Scientist: What surface of the target does this binder cover?

Colleague: A stretch of strands and adjoining loops, with both hydrophobic and charged side chains, on a lipocalin-like domain-containing protein from Flavobacteriaceae.

Scientist: Here is the target sequence: MKHIITISIIILTSCVGLKNVSNELAGKWECYHKELEDGTTKSTDLFSGEEFEYSCDGLIIELKSDFTGSESIGGITFEYKKNDSILNLGNRNYVIEKLTKTELVIRDYDSDGTNLSNFRQKFKKIE

And here is the starting design, an 87-residue minibinder: DLEELLELVDKLEEEVEDVEDSGPDDPEEARKKLIEINRELFKAIKIYDRYREFSDDDEILKKIEKKLKRIIKRVKELVEEISEMLQ

Predicted starting complex, target first:
């Protein structure tokens, strides 16, 4: 009665390999969750104690099959590329933690340790 | 734009310095100023986070990052000091 362990092993080995298309990233991706790298979801006002959730602020990223993209907040266009688990979007690198046909999870890649904060952002594909 | 963000951050740094200098003389007024500084600091951090993701001006962003880290530390220390004075 250890069905959960068996299911997770099958999912790990089959989902990514069977859908090996070069444009898995192509599409429109809507951010639905933003947190700090350590999982913290809220910042706290020092005086009031009021909590403010980290917000995606309606961010949508469109990634086109020609390796260009755009984002919805500032209307900025960029080129993108993927090398193994590293996703480059314009000037920034991210670690891909999850990529399926419907979900993309990326974490800030802070190679020089200079970022003010390191976030994880979770996206769902929309059409 | 990033130049406007840098100006906002420089203003915040100046406002923090003013509270550091005058706060012991009037801690109630310092507390009111810190509440407003913290609110503006939160806004500046949100603006910075958006530019950091997609901007191609790395030098100005690095400068803003350094200043914001310093301001955050100084504000936290001031909040603790002023709160203790008001107990």
């Amino acid at each position: 009665m250890k069905h959960i362990i068996t299911i997770s092993i099958i999912i790990l080995t089959s989902c990514v390999g069977l859908k090996n298309v070069s444009n898995e990233l192509a599409g429109k991706w809507e951010c639905y969750h933003k947190e700090l790298e350590d999982g913290t979801t809220k910042s706290t006002d020092l005086f009031s104690g009021e909590e403010f959730e980290y917000s995606c602020d309606g961010l949508i990223i469109e990634l086109k099959s020609d390796f260009t993209g755009s984002e919805s907040i500032g209307g900025i266009t960029f080129e993108y590329k993927k090398n193994d688990s590293i996703l480059n979007l314009g000037n920034r690198n991210y670690v891909i933690e999850k990529l399926t046909k419907t979900e993309l999870v990326i974490r800030d890649y802070d190679s020089d340790g200079t970022n003010l904060s390191n976030f994880r952002q979770k996206f769902k594909k929309i059409e | 734009d990033l130049e406007e963000l840098l100006e906002l951050v420089d203003k915040l740094e100046e406002e923090v310095e003013d509270v550091e200098d005058s706060g012991p003389d009037d801690p109630e007024e310092a507390r009111k100023k810190l509440i407003e500084i913290n609110r503006e600091l939160f806004k500046a951090i949100k603006i910075y986070d958006r530019y950091r993701e997609f901007s191609d001006d790395d030098e100005i962003l690095k400068k803003i990052e350094k200043k914001l880290k310093r301001i955050i530390k100084r504000v936290k220390e001031l909040v603790e000091e002023i709160s203790e004075m008001l107990q």

Colleague: Every structure and shift in binding I describe is computed rather than measured. Each variant is built on, and compared with, the best design so far, which I call the template.

Scientist: Might the variant with R50M, R52Q and F54Y be expected to bind the target more poorly?

Colleague: Yes, poorer binding is expected. In the binder's second helix, Arg50 grazes target Ile73, Arg52 contacts target Arg92 and forms a salt bridge with Asp108, and Phe54 rests against target Glu71, Ile76, Phe78 and Leu89. The variant cannot be placed reliably, so its contacts are unknown, and no single change can be blamed. The starting design remains the template.

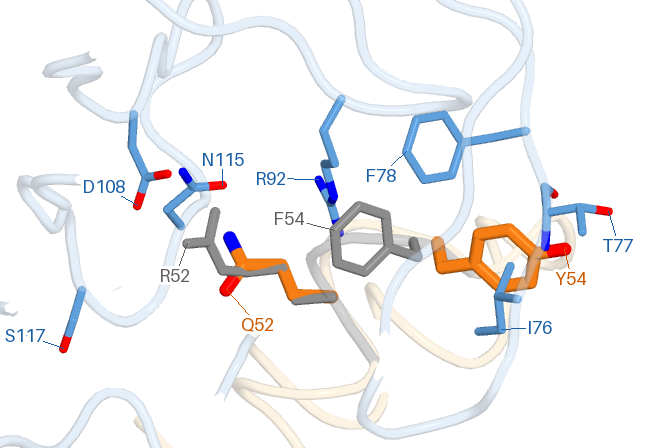
F54Y and R52Q, laid onto the earlier pose near target Ile76, Phe78, Arg92 and Asp108, with old side chains gray, new ones orange and target residues blue. The close-ups each come from a single predicted structure, whose polar contacts are dashed; a bond that most other predictions lack is treated as absent in the text.

Scientist: Consider K46M. Does it raise, lower, or preserve binding?

Colleague: It raises predicted binding greatly. Lys46, in the binder's second helix, only brushes target Asp57, whereas methionine packs against target Lys34, Tyr54 and Phe119. A flexible, uncharged side chain probably suits those rings and avoids putting a positive charge beside the target's lysine. The same helix also gains contacts with target Phe47, Ser48 and Glu50. K46M joins the template.

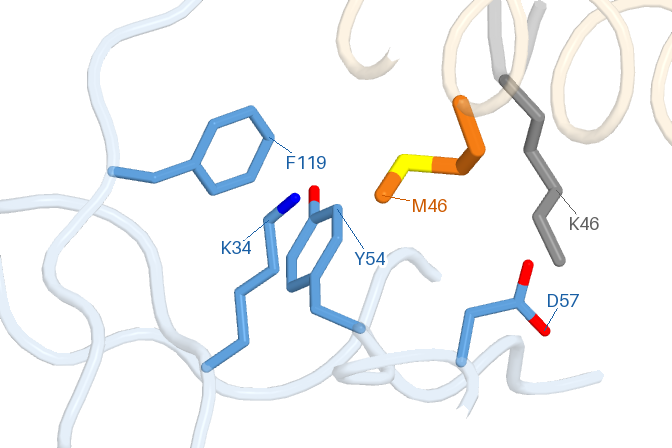
K46M with target Lys34, Tyr54, Asp57 and Phe119.

Scientist: Tell me whether E65R affects how the binder binds the target.

Colleague: It seems to: predicted binding weakens sharply. Glu65, in the binder's third helix, makes only glancing contact with target Thr114 and Leu116, and the arginine variant has no dependable bound structure. Such light contacts don't explain so large a loss. The template keeps glutamate.

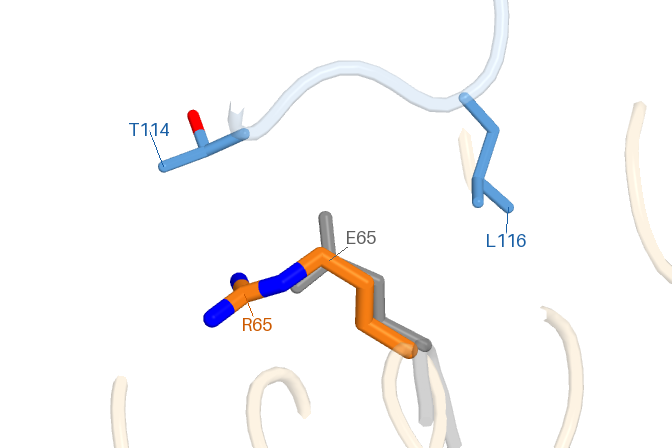
E65R with target Thr114 and Leu116.

Scientist: I need a short answer: what is the expected effect of F54H?

Colleague: It is expected to diminish binding. Binder Phe54 lies against target Leu59, Ile61, Glu71, Ile76 and Phe78, a mostly hydrophobic patch. Histidine hydrogen-bonds to Glu71 and reaches target Ile73, but gives up Ile61, Ile76 and Phe78. The binder also shifts, and its Arg31 and Leu34 leave target Phe47. The smaller, more polar ring probably fills the patch less well, so phenylalanine stays.

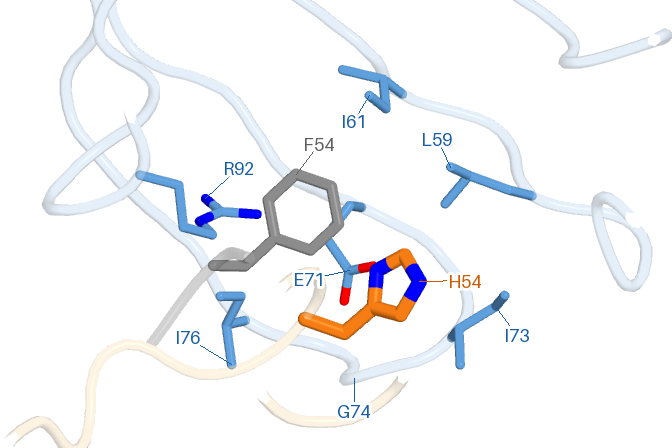
F54H with target Leu59, Ile61, Glu71, Ile73 and Ile76.

Scientist: Can I order N38Q without worrying about losing binding?

Colleague: Going by the prediction, yes: binding should improve. Asn38, in the binder's second helix, hydrogen-bonds to target Asp45. Glutamine keeps that bond, adds one to the backbone of target Leu46, and packs against both residues. Its extra methylene seems to let the same amide group reach the loop. Binder Arg31 loses its hydrogen bond to the backbone of target Phe47, but N38Q is carried forward.

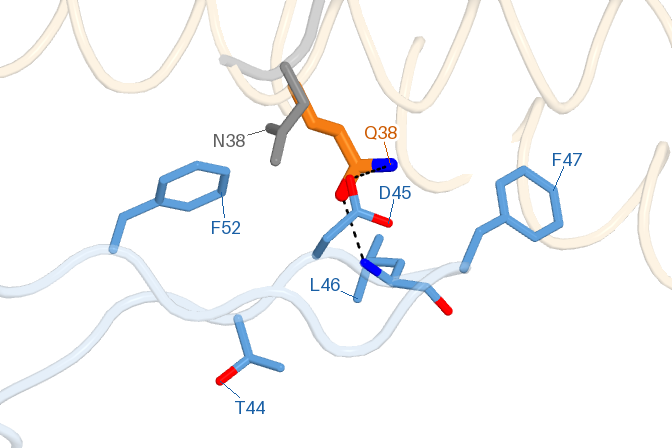
N38Q with target Asp45, Leu46 and Phe47.

Scientist: Might the D49Q variant be expected to bind more poorly?

Colleague: Yes, weaker binding is predicted. Binder Asp49 forms salt bridges with target Lys34 and Arg92, plus a backbone hydrogen bond with Arg92. Glutamine retains only the packing against target Phe119, and binder Glu53 loses contact with target Arg92 and Tyr94. A negative charge between these basic residues appears worth having, even with target Asp108 nearby. Aspartate stays.

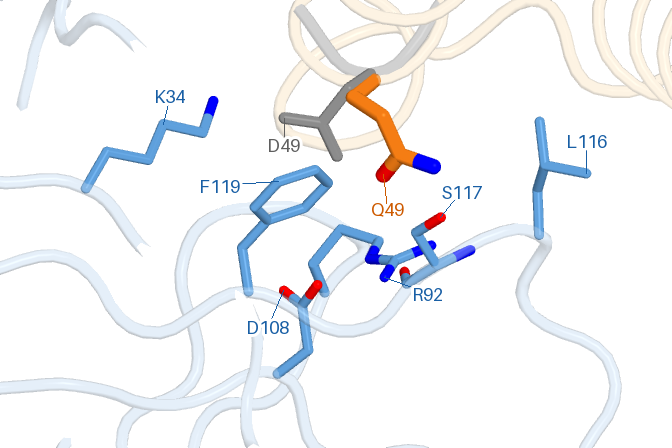
D49Q with target Lys34, Arg92, Asp108 and Phe119.

Scientist: Consider L68G. Does it raise, lower, or preserve binding?

Colleague: It is predicted to preserve it. Leu68, in the binder's third helix, leans on target Leu116, which glycine scarcely reaches. Binder Ile72 loses that contact too, while binder Tyr48 and Lys69 gain hydrogen bonds to the target backbone at Leu116 and Gly113, respectively. Those may offset the lost packing. The template is unchanged.

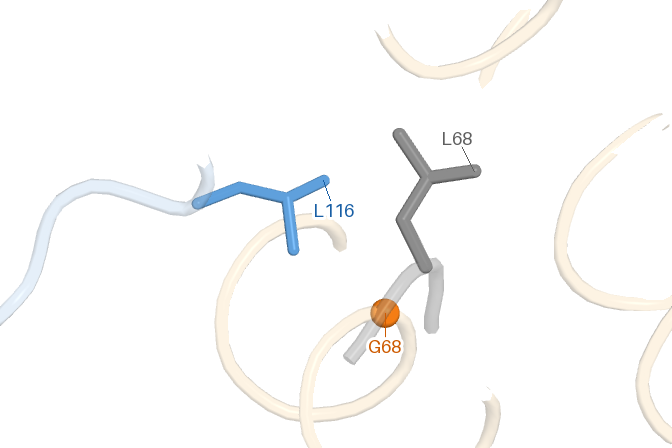
L68G with target Leu116.

Scientist: Tell me whether I35L affects binding.

Colleague: It seems to: modelled binding falls steeply. Ile35, in the binder's second helix, sits against target Asp45, Phe47 and Ser48. With leucine, no trustworthy arrangement of the complex emerges. The two side chains are equal in size but branch at different carbons, so shape may matter here beyond hydrophobicity. Isoleucine stays.

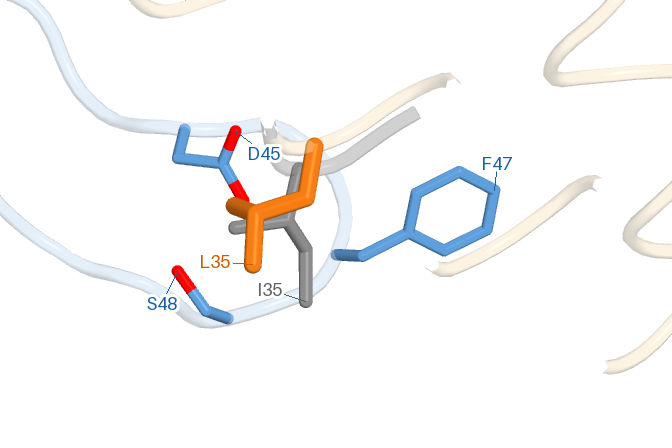
I35L with target Asp45, Phe47 and Ser48.

Scientist: Briefly, what is the expected effect of R31K, Y48W and R52D together?

Colleague: They are expected to have little effect. Binder position 31 still contacts target Phe47, and position 48 still contacts target Leu116. At binder position 52, aspartate replaces a like-charge pairing with target Arg92 by a salt bridge, but gives up a hydrogen bond to target Asn115. Elsewhere, backbone hydrogen bonds with target Asn91 and Arg92 disappear. Gains and losses may cancel, and none of these changes is kept.

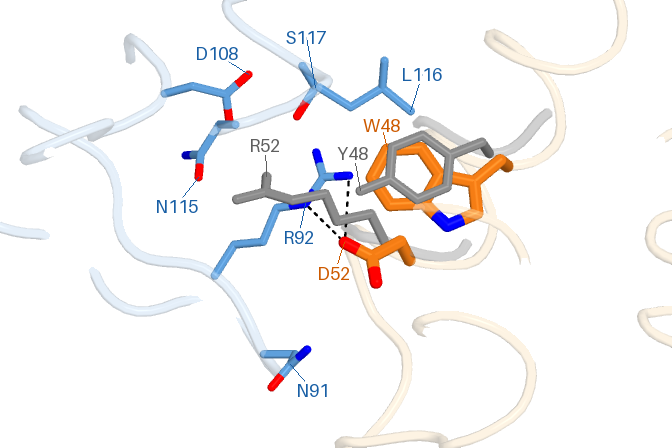
R52D and Y48W with target Asn91, Arg92, Asn115 and Leu116.

Scientist: Can I order L34G, E53Q and K69R together without losing binding?

Colleague: Yes, binding is predicted to improve. Binder Gly34 gives up most of leucine's contact with target Phe47. Binder Gln53 holds on to target Tyr94, though in this structure not to Arg92 or Gln121. Binder Arg69 keeps lysine's contacts with target Thr114 and Leu116 and adds a hydrogen bond to the backbone of Asn115. Arginine's several hydrogen-bond donors may suit that loop, but the credit cannot be divided. All three enter the template.

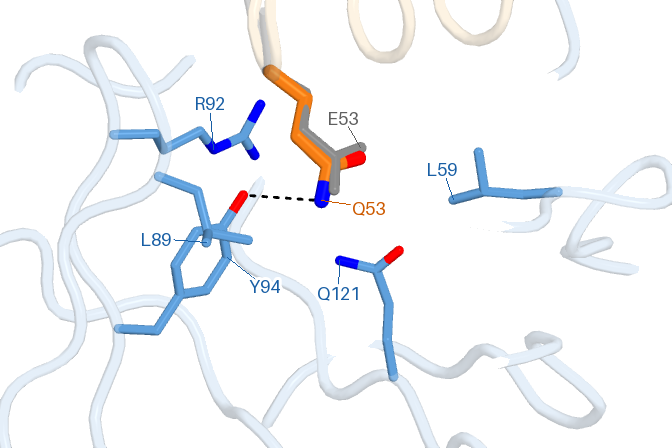
E53Q with target Arg92, Tyr94 and Gln121.

Scientist: Might a variant with R39K, F42L and D49T bind more poorly?

Colleague: Yes, much poorer binding is expected. Binder Lys39 keeps arginine's contacts with target Glu50 and Phe52. Binder Leu42 still meets target Ser43 and Phe52 but no longer Tyr54. Binder Thr49 stays against target Phe119 but loses the salt bridges to Lys34 and Arg92. That echoes D49Q, although the missing aromatic ring could also contribute. The template stands.

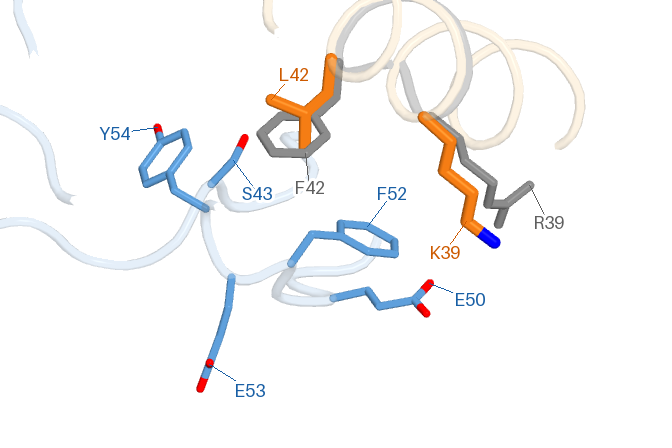
F42L and R39K with target Ser43, Glu50, Phe52 and Tyr54.

Scientist: Consider R50H. Does binding rise, fall or hold?

Colleague: It is predicted to rise. Arg50, in the binder's second helix, packs against target Ile73. Histidine keeps that contact, and also rests on target Glu71 and hydrogen-bonds to it. The compact ring probably places a donor by that carboxylate better than the long arginine does. R50H joins the template.

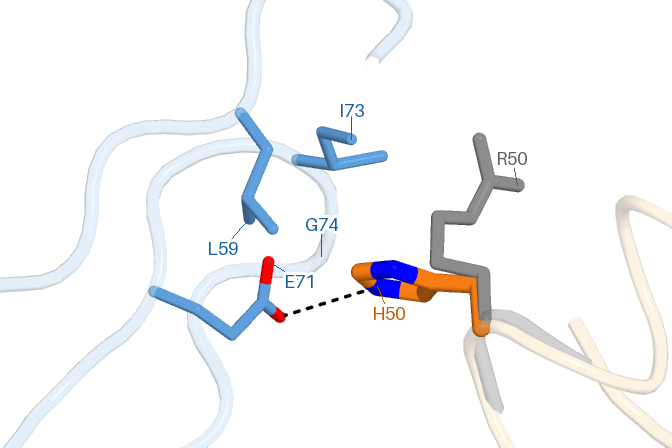
R50H with target Glu71 and Ile73.

Scientist: Tell me whether combining R31K, R39K and D58K affects binding.

Colleague: It doesn't appear to in the prediction. Binder Lys31 stays against target Phe47 without the backbone hydrogen bond that arginine has regained in this template. Binder Lys39 stays against target Phe52 without the salt bridge to Glu50. Binder position 58 only skims target Asn91 with either charge. These changes are left out.

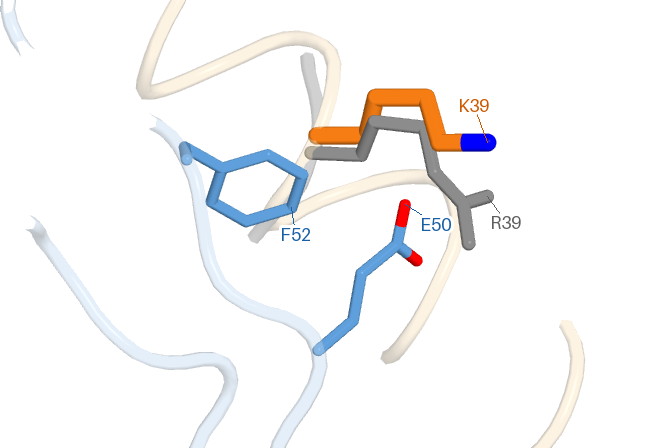
R39K with target Glu50 and Phe52.

Scientist: For my report, what is the expected effect of R31K alone?

Colleague: Essentially none is expected. Lysine again loses the hydrogen bond to the backbone of target Phe47 but keeps the packing. Both side chains have long hydrocarbon stems, which may be enough here. The template retains arginine.

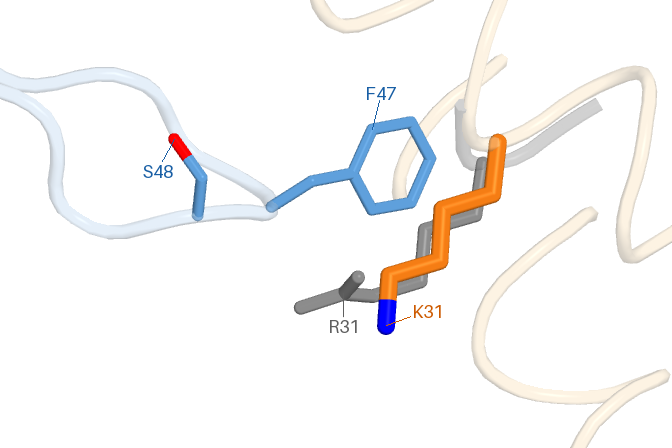
R31K with target Phe47 and Ser48.

Scientist: Can I order R39K by itself without worrying about binding?

Colleague: Yes, predicted binding holds steady. The salt bridge with target Glu50 goes, while contact with target Phe52 remains. That suggests this charge pair contributes little. The template stays as it is.

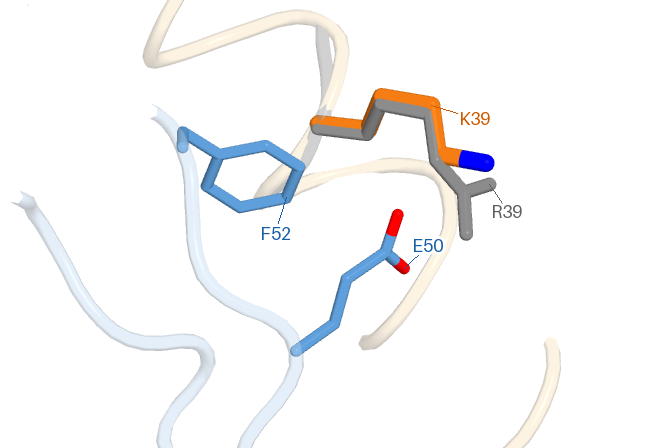
R39K with target Glu50 and Phe52.

Scientist: Might R39H be expected to bind more poorly?

Colleague: No, similar binding is expected. Histidine also lies against target Phe52 without pairing with Glu50, so this binder position seems not to need a full positive charge. The change is not adopted.

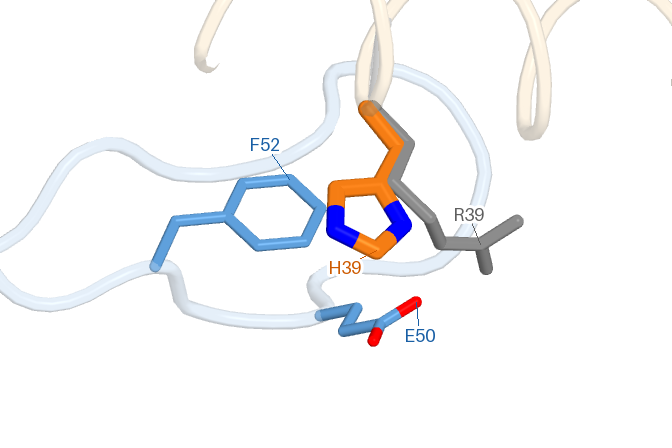
R39H with target Glu50 and Phe52.

Scientist: Consider K76R. Does it raise, lower, or preserve binding?

Colleague: It preserves computed binding. At this position in the binder's third helix, lysine and arginine both just graze target Leu46, so the swap probably alters little at the interface. Lysine stays.

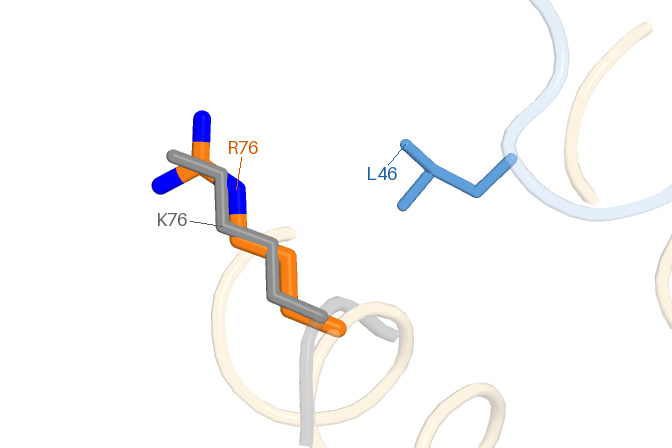
K76R with target Leu46.

Scientist: Which design comes out best overall?

Colleague: The one carrying L34G, N38Q, K46M, R50H, E53Q and K69R. It is predicted to bind far better than the starting design, and its interface is modelled with confidence.

Its sequence is: DLEELLELVDKLEEEVEDVEDSGPDDPEEARKKGIEIQRELFKAIMIYDHYRQFSDDDEILKKIEKKLRRIIKRVKELVEEISEMLQ

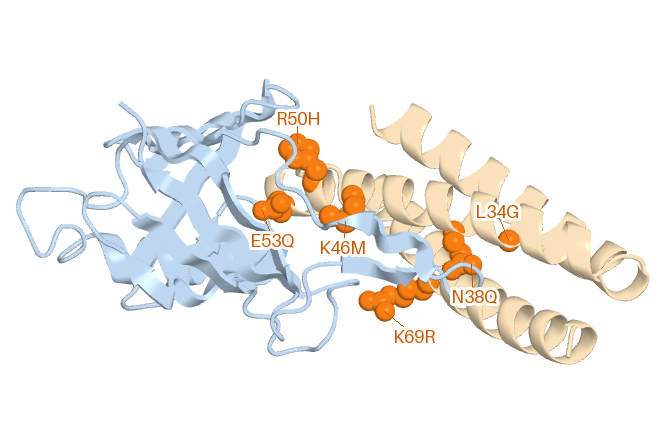
The whole final complex, with the target pale blue, the binder pale orange and side chains that differ from the start as orange spheres.

Scientist: So what does this target want from a binder?

Colleague: The predictions favor an interface carried mainly by the binder's second helix, with well-fitted hydrophobic side chains: isoleucine at 35 against target Phe47, methionine at 46 against target Tyr54 and Phe119, and phenylalanine at 54 on the patch around target Ile61 and Phe78. They also favor polar groups of suitable reach and charge: glutamine at 38 for target Asp45 and Leu46, aspartate at 49 between target Lys34 and Arg92, and histidine at 50 for target Glu71. Binder Gly34, Gln53 and Arg69 are favored as a set, with the arginine bonding to the target's loop backbone at Thr114 and Asn115.

Binder positions 31, 39, 68 and 76 tolerate the substitutions tried, so a visible contact need not be an important one. The predictions argue against leucine at 35, histidine at 54, arginine at 65 and removing the negative charge at 49. Keeping binder Phe42 is prudent too, though its role is never isolated.